# Nanobody recognition of a bacterial putative transposase A

The target was putative transposase A from bacteria, possibly a single domain of it.

Target sequence: MAKKRIEESKIFQILKEAESGIPIKELSRKYGITEQTFYRWRNKYNGLELSDIKQMKELERENSELKKIVANMALEIQAIKNVLGKKF

Starting nanobody (both chains numbered sequentially): QVQLVESGGGLVQAEGSLRLSCLVSGDIFAVSLLGWYRQAPGKQREFVARILAFGTTGYADSVRGRFTISKDNSKKTLYLQMGSLQPEDTAVYYCRLLKDDSYWGQGTQVTVSS

Computed backbone of the complex, before any changes:
Amino acid sequence: MAKKRIEESKIFQILKEAESGIPIKELSRKYGITEQTFYRWRNKYNGLELSDIKQMKELERENSELKKIVANMALEIQAIKNVLGKKF
Amino acid sequence: QVQLVESGGGLVQAEGSLRLSCLVSGDIFAVSLLGWYRQAPGKQREFVARILAFGTTGYADSVRGRFTISKDNSKKTLYLQMGSLQPEDTAVYYCRLLKDDSYWGQGTQVTVSS
């Protein structure tokens, strides 16, 4: 039986089922996850909502893109300085 | 190497107020998900409050209306203003910065006497 990648939306569903009283061993069997994986998720997402995770991931993506832009700008500034240094 | 240092804990009378601070090292403070958690003796660590990068807050039901989470990006400091404190709020309070893994402070003790 092939395992699927588990999206955060499904993770939050599984965590909600555990809060409603479904035993972790039953959830492990039903969703094909280890109990260790379930406890890792519970610890990670304690106190969080799915929308919080989505915002965090979007900010990480934007931060990475901004870092690329800044790096390119720094390279362009250095090239300009090299040209100006030759003129002075 | 993110480091978090809590302060402001102490002994306070019931119905009193206390303000916790968490100083965070590193450049990721402003864009990170930040939160306060607490652990009472013999209990698991529980969620208290969180604040998102742009200021949206969330609270555990047990503290809603009594506690206020806030942050100051220029000082890289997370705050928890605790009002109307009760003995059941007695715990070690931890600040948290969530990235791929969580970064935690060492905790500050809050004790509320009746």
């Amino acid at each position: 039986m092939a395992k699927k990648r588990i999206e955060e939306s499904k993770i939050f569903q599984i965590l909600k089922e555990a809060e409603s009283g479904i035993p972790i061993k039953e959830l492990s069997r039903k969703y094909g996850i280890t109990e260790q994986t379930f406890y890792r998720w519970r610890n990670k997402y304690n106190g969080l909502e799915l929308s919080d995770i989505k915002q965090m991931k979007e900010l990480e993506r934007e931060n990475s893109e901004l870092k690329k832009i800044v790096a390119n700008m720094a390279l362009e500034i250095q090239a300009i300085k090299n040209v100006l240094g030759k003129k002075f | 190497q993110v480091q978090l240092v809590e302060s402001g804990g102490g002994l306070v009378q019931a119905e009193g107020s206390l303000r916790l601070s968490c100083l965070v090292s590193g450049d990721i403070f402003a864009v990170s998900l930040l939160g306060w958690y607490r652990q009472a003796p013999g209990k698991q660590r529980e969620f208290v409050a969180r604040i998102l990068a742009f200021g949206t807050t969330g609270y555990a039901d047990s503290v809603r209306g009594r506690f206020t989470i806030s942050k100051d990006n220029s000082k890289k400091t997370l705050y928890l203003q605790m009002g109307s404190l009760q003995p059941e709020d007695t715990a070690v309070y931890y600040c948290r910065l969530l990235k791929d893994d969580s970064y935690w402070g060492q905790g500050t003790q809050v004790t509320v006497s009746s």

All structures and binding effects described here were computed, and however reasonable they seem, none was measured.

## 1. Phe54Thr

The change Phe54Thr, in the binder's CDR2, gave a predicted gain over the starting design, which could not be placed reliably on the target. Thr54 lay against the target's Gln55 and hydrogen-bonded to it. A smaller side chain may have suited this polar spot, although no earlier contacts were available for comparison. The variant became the incumbent.

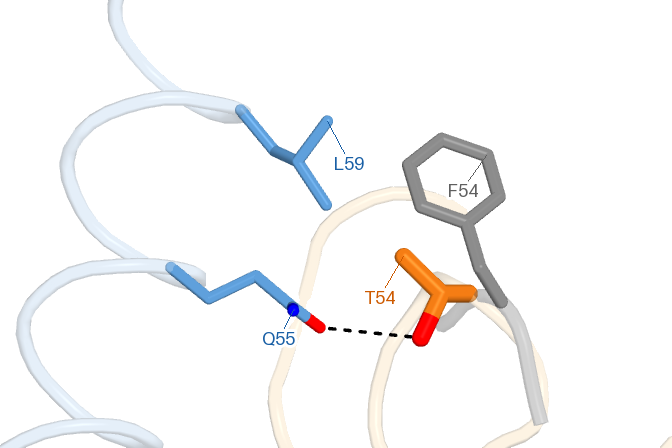
Phe54Thr near the target's Gln55 and Leu59, with the old side chain gray, the new one orange and target residues blue. Throughout, dashed lines are the polar contacts of just the one model drawn; some don't hold up in repeat predictions, and the text doesn't count them.

## 2. Lys99Leu

With Lys99Leu in CDR3, predicted binding was far weaker. Lys99 had only grazed the target's Glu60, yet the variant had no dependable binding position. A positive charge near that carboxylate may have mattered more than the slight contact suggested. The incumbent stayed.

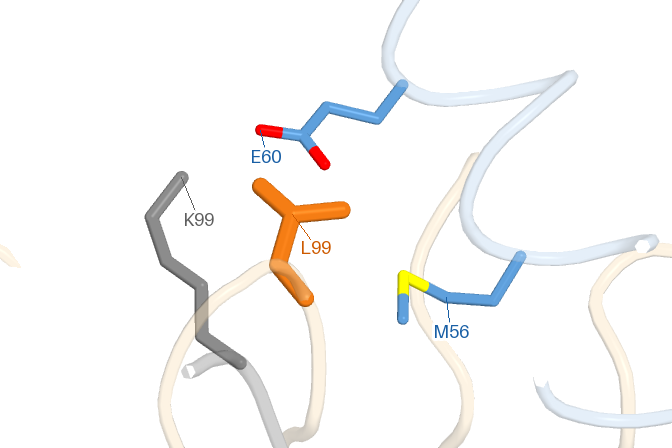
Lys99Leu with the target's Met56 and Glu60.

## 3. Asp27Leu and Asp100Asn

Asp27Leu in CDR1 and Asp100Asn in CDR3 together brought a predicted loss. Asp27 had formed a salt bridge with the target's Lys67, and Asp100 a backbone hydrogen bond with its Lys44. Both changes removed a negative charge, and the modelled complex became uncertain. Their effects could not be separated, and neither was kept.

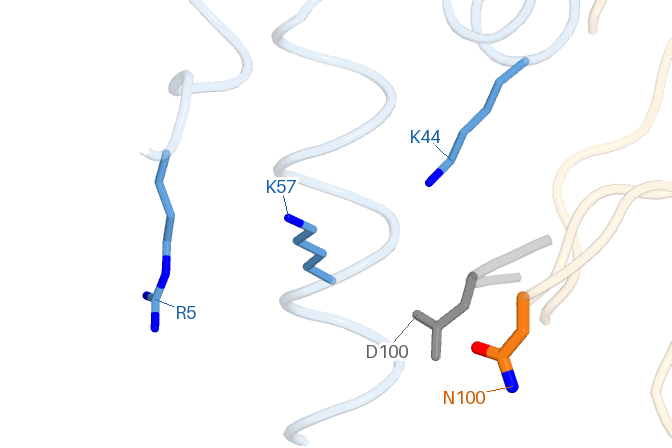
Asp100Asn with the target's Arg5, Lys44 and Lys57.

## 4. Lys99Tyr

Predicted affinity was lower with Lys99Tyr. Like leucine before it, tyrosine left the binder without a well-defined placement. Since both an aliphatic and an aromatic replacement had fared worse, the likely common cause was the missing positive charge near the target's Glu60. Lys99 was retained.

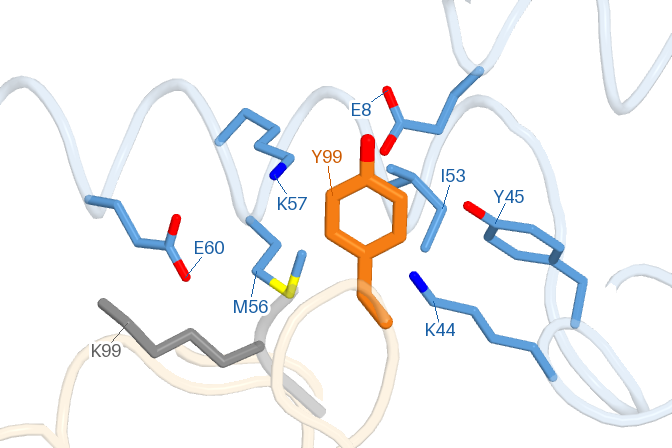
Lys99Tyr, overlaid on the earlier design's pose, with target residues including Lys44, Met56, Lys57 and Glu60.

## 5. Leu98Phe

Leu98Phe, in CDR3, made predicted binding stronger. Leucine had reached only the target's Met56, whereas the phenyl ring also met Lys44, Tyr45, Leu48 and Ile53. It appeared to fill a largely hydrophobic patch that leucine had left partly uncovered. The binder's Leu52 and Thr54 no longer rested against the target's Gln55, but the variant still became the incumbent.

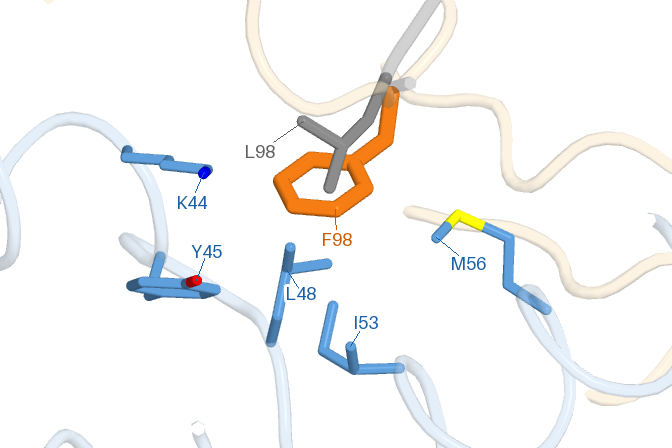
Leu98Phe among the target's Lys44, Tyr45, Leu48, Ile53 and Met56.

## 6. Phe98Ser

A large predicted loss followed Phe98Ser. The ring had spanned the patch around the target's Leu48, Ile53 and Met56, and with serine no credible arrangement of the complex emerged. A short, polar side chain presumably could not cover that surface. Phe98 stayed.

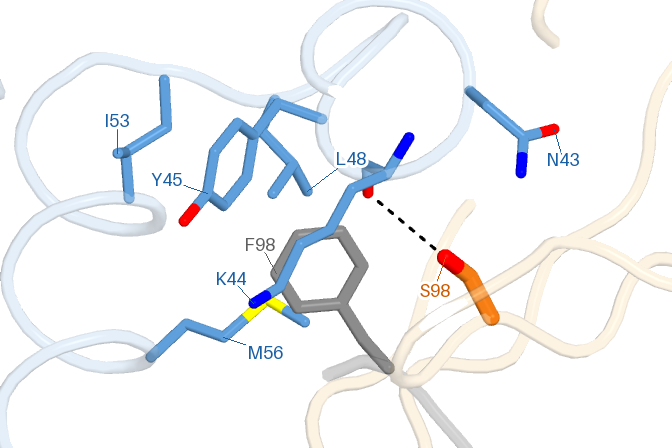
Phe98Ser with the target's Asn43, Lys44, Tyr45, Leu48, Ile53 and Met56.

## 7. Phe98Lys

Phe98Lys left predicted affinity far lower. The ring's contacts gave way to an uncertain binding position, so side-chain length was apparently no substitute for a broad nonpolar face. Lysine would also have brought a positive charge toward hydrophobic residues and the target's Lys44. The change was discarded.

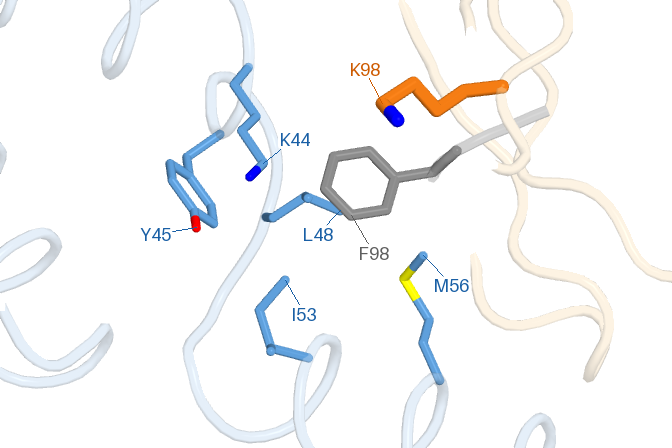
Lys98 in place of Phe98, beside the target's Lys44, Tyr45, Leu48, Ile53 and Met56.

## 8. Leu33Phe and Asp100Tyr

Combining Leu33Phe in CDR1 with Asp100Tyr gave weaker predicted binding. Phe33 kept leucine's contacts with the target's Leu48 and Met56 but exchanged Asp52 for Gly47. Tyr100 gave up aspartate's salt bridge to the target's Lys44, instead lying against Glu60 and hydrogen-bonding to it.

Elsewhere, the binder's Arg96 gained a hydrogen bond to the backbone of the target's Asn46, while Phe98 lost touch with the target's Tyr45. The larger ring at position 33 may have fitted poorly, but this pairing could not establish that. Neither change was kept.

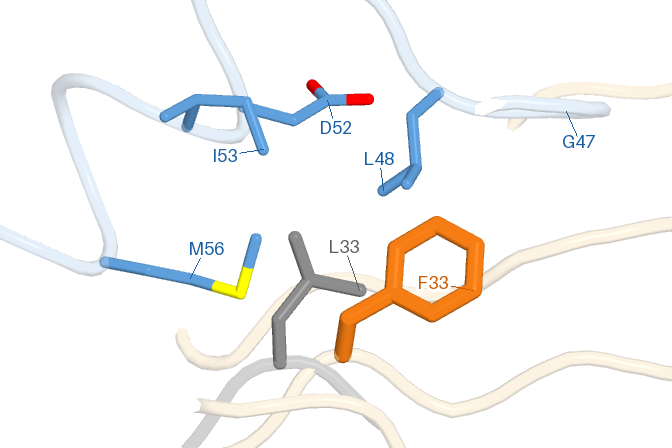
Leu33Phe with the target's Gly47, Leu48, Asp52, Ile53 and Met56.

## 9. Arg50Asn

For Arg50Asn, in CDR2, the result was a large predicted loss. Arginine had both leaned on the target's Leu48 and formed a salt bridge with its Asp52. Asparagine, shorter and neutral, probably could do neither, and the binder's position became unreliable. Arg50 remained.

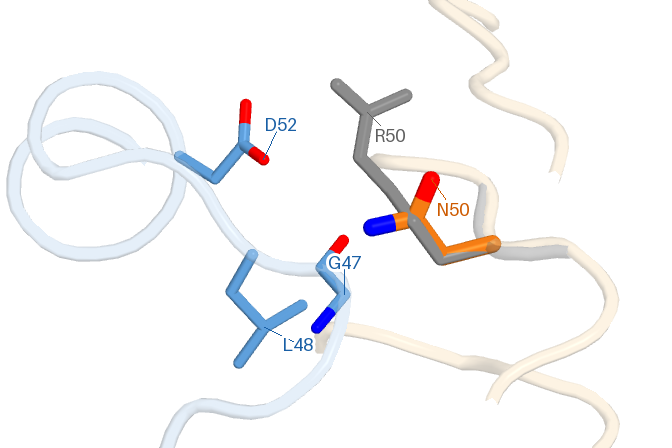
Arg50Asn, superimposed on the earlier design's pose, with the target's Gly47, Leu48 and Asp52.

## 10. Thr54Ile and Phe98Ser

Predicted binding was much weaker with Thr54Ile and Phe98Ser. The pair removed both the hydroxyl-bearing residue bonded to the target's Gln55 and the ring on its hydrophobic patch, and no convincing complex resulted. Phe98Ser alone had already caused a large predicted loss, so little could be learned about Ile54. The incumbent stood.

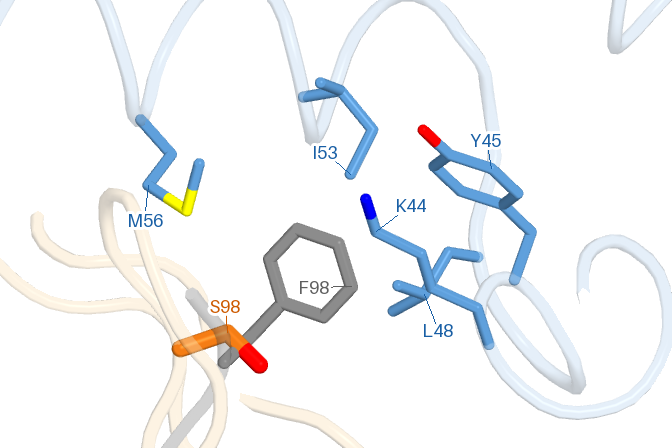
Phe98Ser, laid onto the earlier design's pose, with the target's Lys44, Tyr45, Leu48, Ile53 and Met56.

## 11. Thr54Gly and Arg96Gly

Thr54Gly together with Arg96Gly, in CDR3, produced a large predicted loss. Thr54 had hydrogen-bonded to the target's Gln55, and Arg96 to the backbone of its Lys44. With glycine at both positions, the binder could not be positioned with confidence. Lost hydrogen bonds or added loop flexibility might have been responsible, and both changes were dropped.

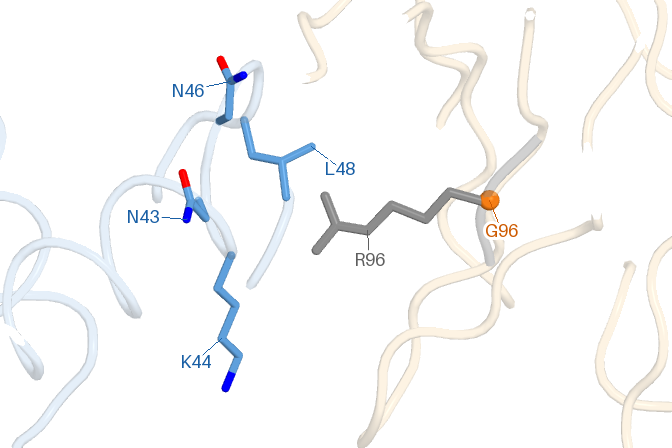
Arg96Gly, overlaid on the earlier design's pose, with the target's Asn43, Lys44, Asn46 and Leu48.

## 12. Ala53Tyr

Ala53Tyr, in CDR2, lowered predicted affinity. Tyrosine settled against the target's Leu59, which alanine had only brushed. The binder's Arg50 and Arg96 gained hydrogen bonds to the target backbone at Gly47 and Asn46, respectively, and Lys99 came to rest against the target's Glu60.

However, Leu33 parted from the target's Met56, Phe98 from its Tyr45, and Thr54 lost the hydrogen bond to its Gln55. The bulky ring may have shifted the binder at the expense of more useful packing. Ala53 was retained.

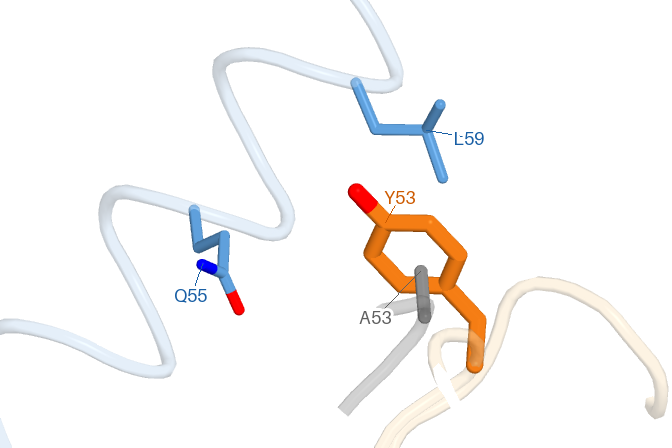
Ala53Tyr beside the target's Gln55 and Leu59.

## 13. Leu33Ile and Thr54Gly

Leu33Ile with Thr54Gly left predicted binding essentially unchanged. Ile33 met the target's Leu48, Asp52 and Met56, as leucine had. Gly54 lost the hydrogen bond to the target's Gln55 and only skimmed Leu59. The binder's Arg50 and Arg96 again bonded to the target backbone at Gly47 and Asn46, and Phe98 left the target's Tyr45.

The Gln55 bond thus seemed dispensable here, which pointed toward Arg96Gly as the costlier change in variant 11. The incumbent stayed.

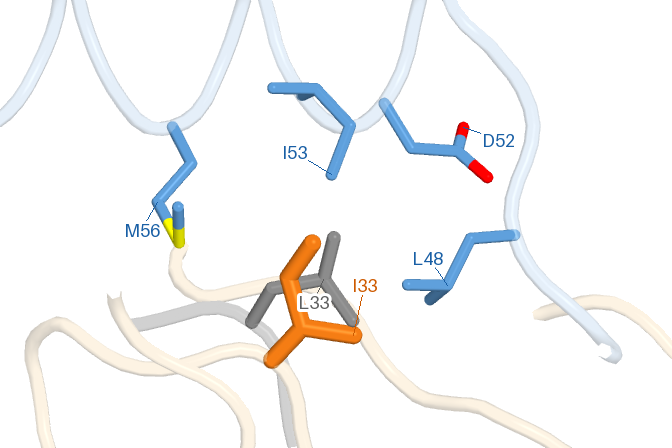
Leu33Ile with the target's Leu48, Asp52, Ile53 and Met56.

## 14. Leu33Ile and Gly58Lys

Pairing Leu33Ile with Gly58Lys, in CDR2, yielded a predicted gain. Ile33 added the target's Ile53 to leucine's contacts with Leu48, Asp52 and Met56. Gly58 had made no lasting contact, whereas Lys58 formed a salt bridge with the target's Glu49. The binder's Arg96 also bonded to the target's Asn46 backbone, and Lys99 lay against its Glu60.

The new charge pair and the wider packing were both plausible contributors, but neither change was tested alone. Both passed into the new incumbent.

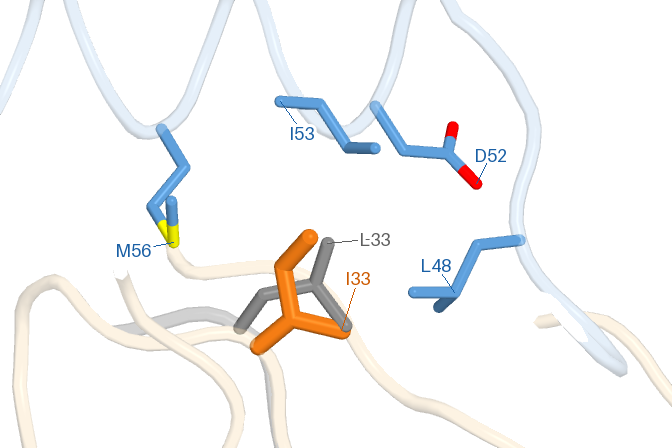
Ile33 in place of Leu33, facing the target's Leu48, Asp52, Ile53 and Met56.

## 15. Asp100Tyr

On its own, Asp100Tyr made no appreciable difference to predicted affinity. Aspartate had sat near the like charge of the target's Glu60. Tyrosine contacted that residue, hydrogen-bonded to it and preserved the backbone bond to the target's Lys44. Meanwhile the binder's Ile33 lost the target's Ile53, perhaps offsetting any benefit.

This tolerance made Leu33Phe the likelier liability in variant 8, although the background differed. Asp100 stayed.

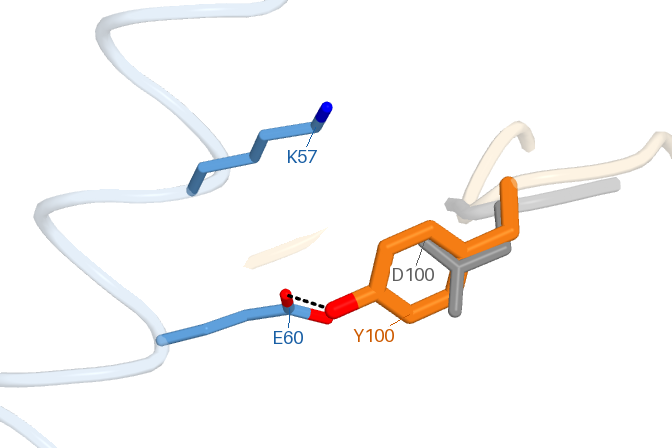
Asp100Tyr with the target's Lys57 and Glu60.

## 16. Ile33Gly

Predicted affinity was far lower after Ile33Gly. Isoleucine had covered the target's Leu48, Asp52, Ile53 and Met56, while glycine scarcely reached Met56. The binder's Phe98 also came away from the target's Lys44 and Ile53, and Lys99 from its Glu60. Position 33 therefore seemed to support neighbouring contacts as well as its own. Ile33 was kept.

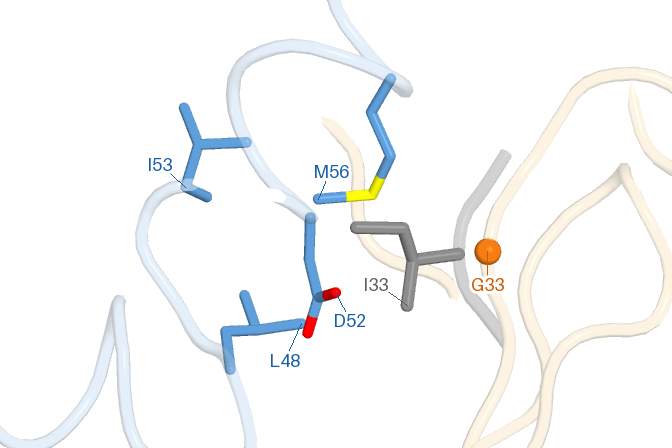
Ile33Gly with the target's Leu48, Asp52, Ile53 and Met56.

## 17. Ala30Gly and Val31Leu

The CDR1 changes Ala30Gly and Val31Leu strengthened predicted binding. Position 30 made no persistent contact before or after, and Leu31 lay against the target's Glu60 and Asn63, just as valine had. The binder's Asp27 even lost its salt bridge to the target's Lys67. The contacts did not explain the gain, nor could it be assigned to either change. The variant became the incumbent.

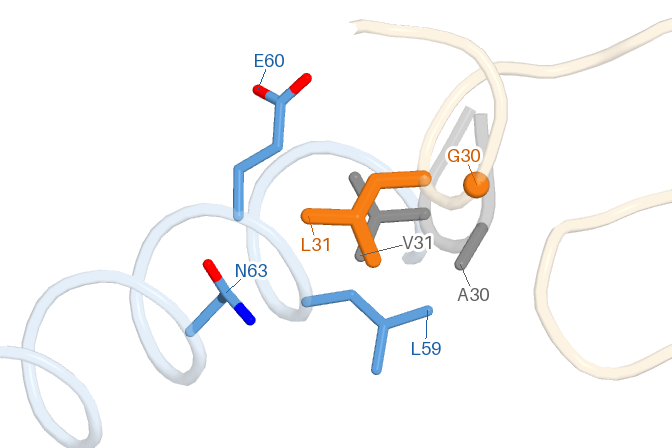
Val31Leu and Ala30Gly near the target's Leu59, Glu60 and Asn63.

## 18. Phe98His

Phe98His resulted in a predicted loss. Phenylalanine had contacted the target's Lys44, Leu48, Ile53 and Met56, but histidine retained only Leu48. Its smaller, more polar ring was probably a poorer match for the patch, although the loss was milder than those with serine or lysine. The incumbent stood.

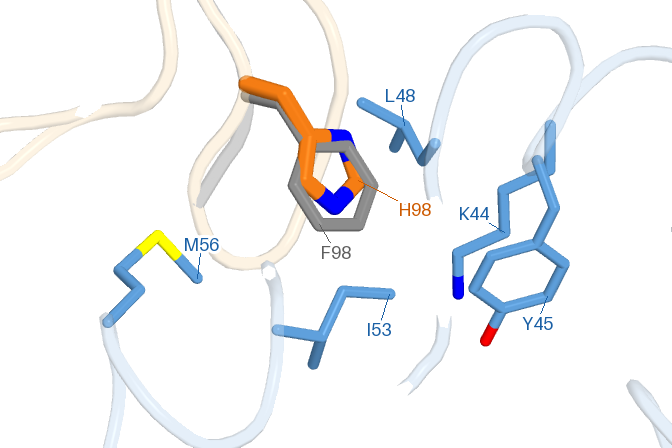
Phe98His among the target's Lys44, Tyr45, Leu48, Ile53 and Met56.

## The final design and the target's preferences

Variant 17 was the best overall, carrying Ala30Gly, Val31Leu, Leu33Ile, Phe54Thr, Gly58Lys and Leu98Phe. Its predicted binding was far stronger than that of the starting design, though confidence in the modelled interface was only moderate.

Final sequence: QVQLVESGGGLVQAEGSLRLSCLVSGDIFGLSILGWYRQAPGKQREFVARILATGTTKYADSVRGRFTISKDNSKKTLYLQMGSLQPEDTAVYYCRLFKDDSYWGQGTQVTVSS

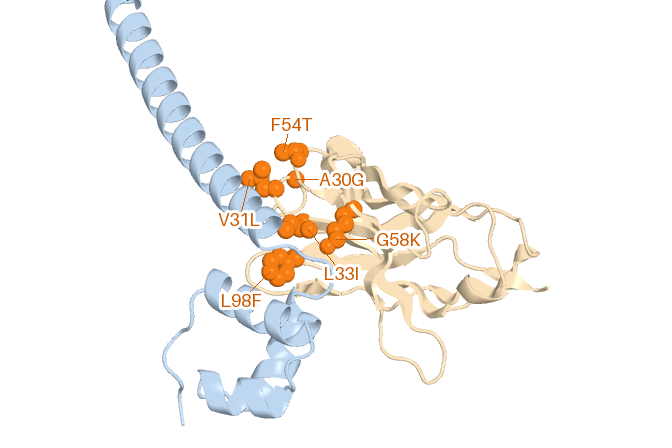
The whole final complex, with the target pale blue, the binder pale orange and side chains that differ from the start as orange spheres.

The predictions favored a hydrophobic centre over the target's Leu48, Ile53 and Met56. Phenylalanine served best at binder position 98, with a medium-sized aliphatic residue, isoleucine or leucine, at position 33. Around them, the binder's Leu31 met the target's Glu60 and Asn63, and Leu52 met its Asp52. The framework residues Tyr37 and Phe47 contacted the target's loop at Asn46 and Gly47, respectively.

Around that centre, the predictions favored positive side chains. The binder's Arg50, Lys58 and Lys99 ended in salt bridges with the target's Asp52, Glu49 and Glu60, respectively, while Arg96 hydrogen-bonded to the target backbone at Lys44 and Asn46. The evidence was clearest for Arg50 and Lys99, which were changed singly.

Binder position 54 appeared to accept threonine or glycine, and position 100 aspartate or tyrosine. The predictions argued against polar or charged residues at 98, glycine and possibly phenylalanine at 33, a bulky ring at 53, and neutral replacements for Arg50, Lys99 and probably Arg96.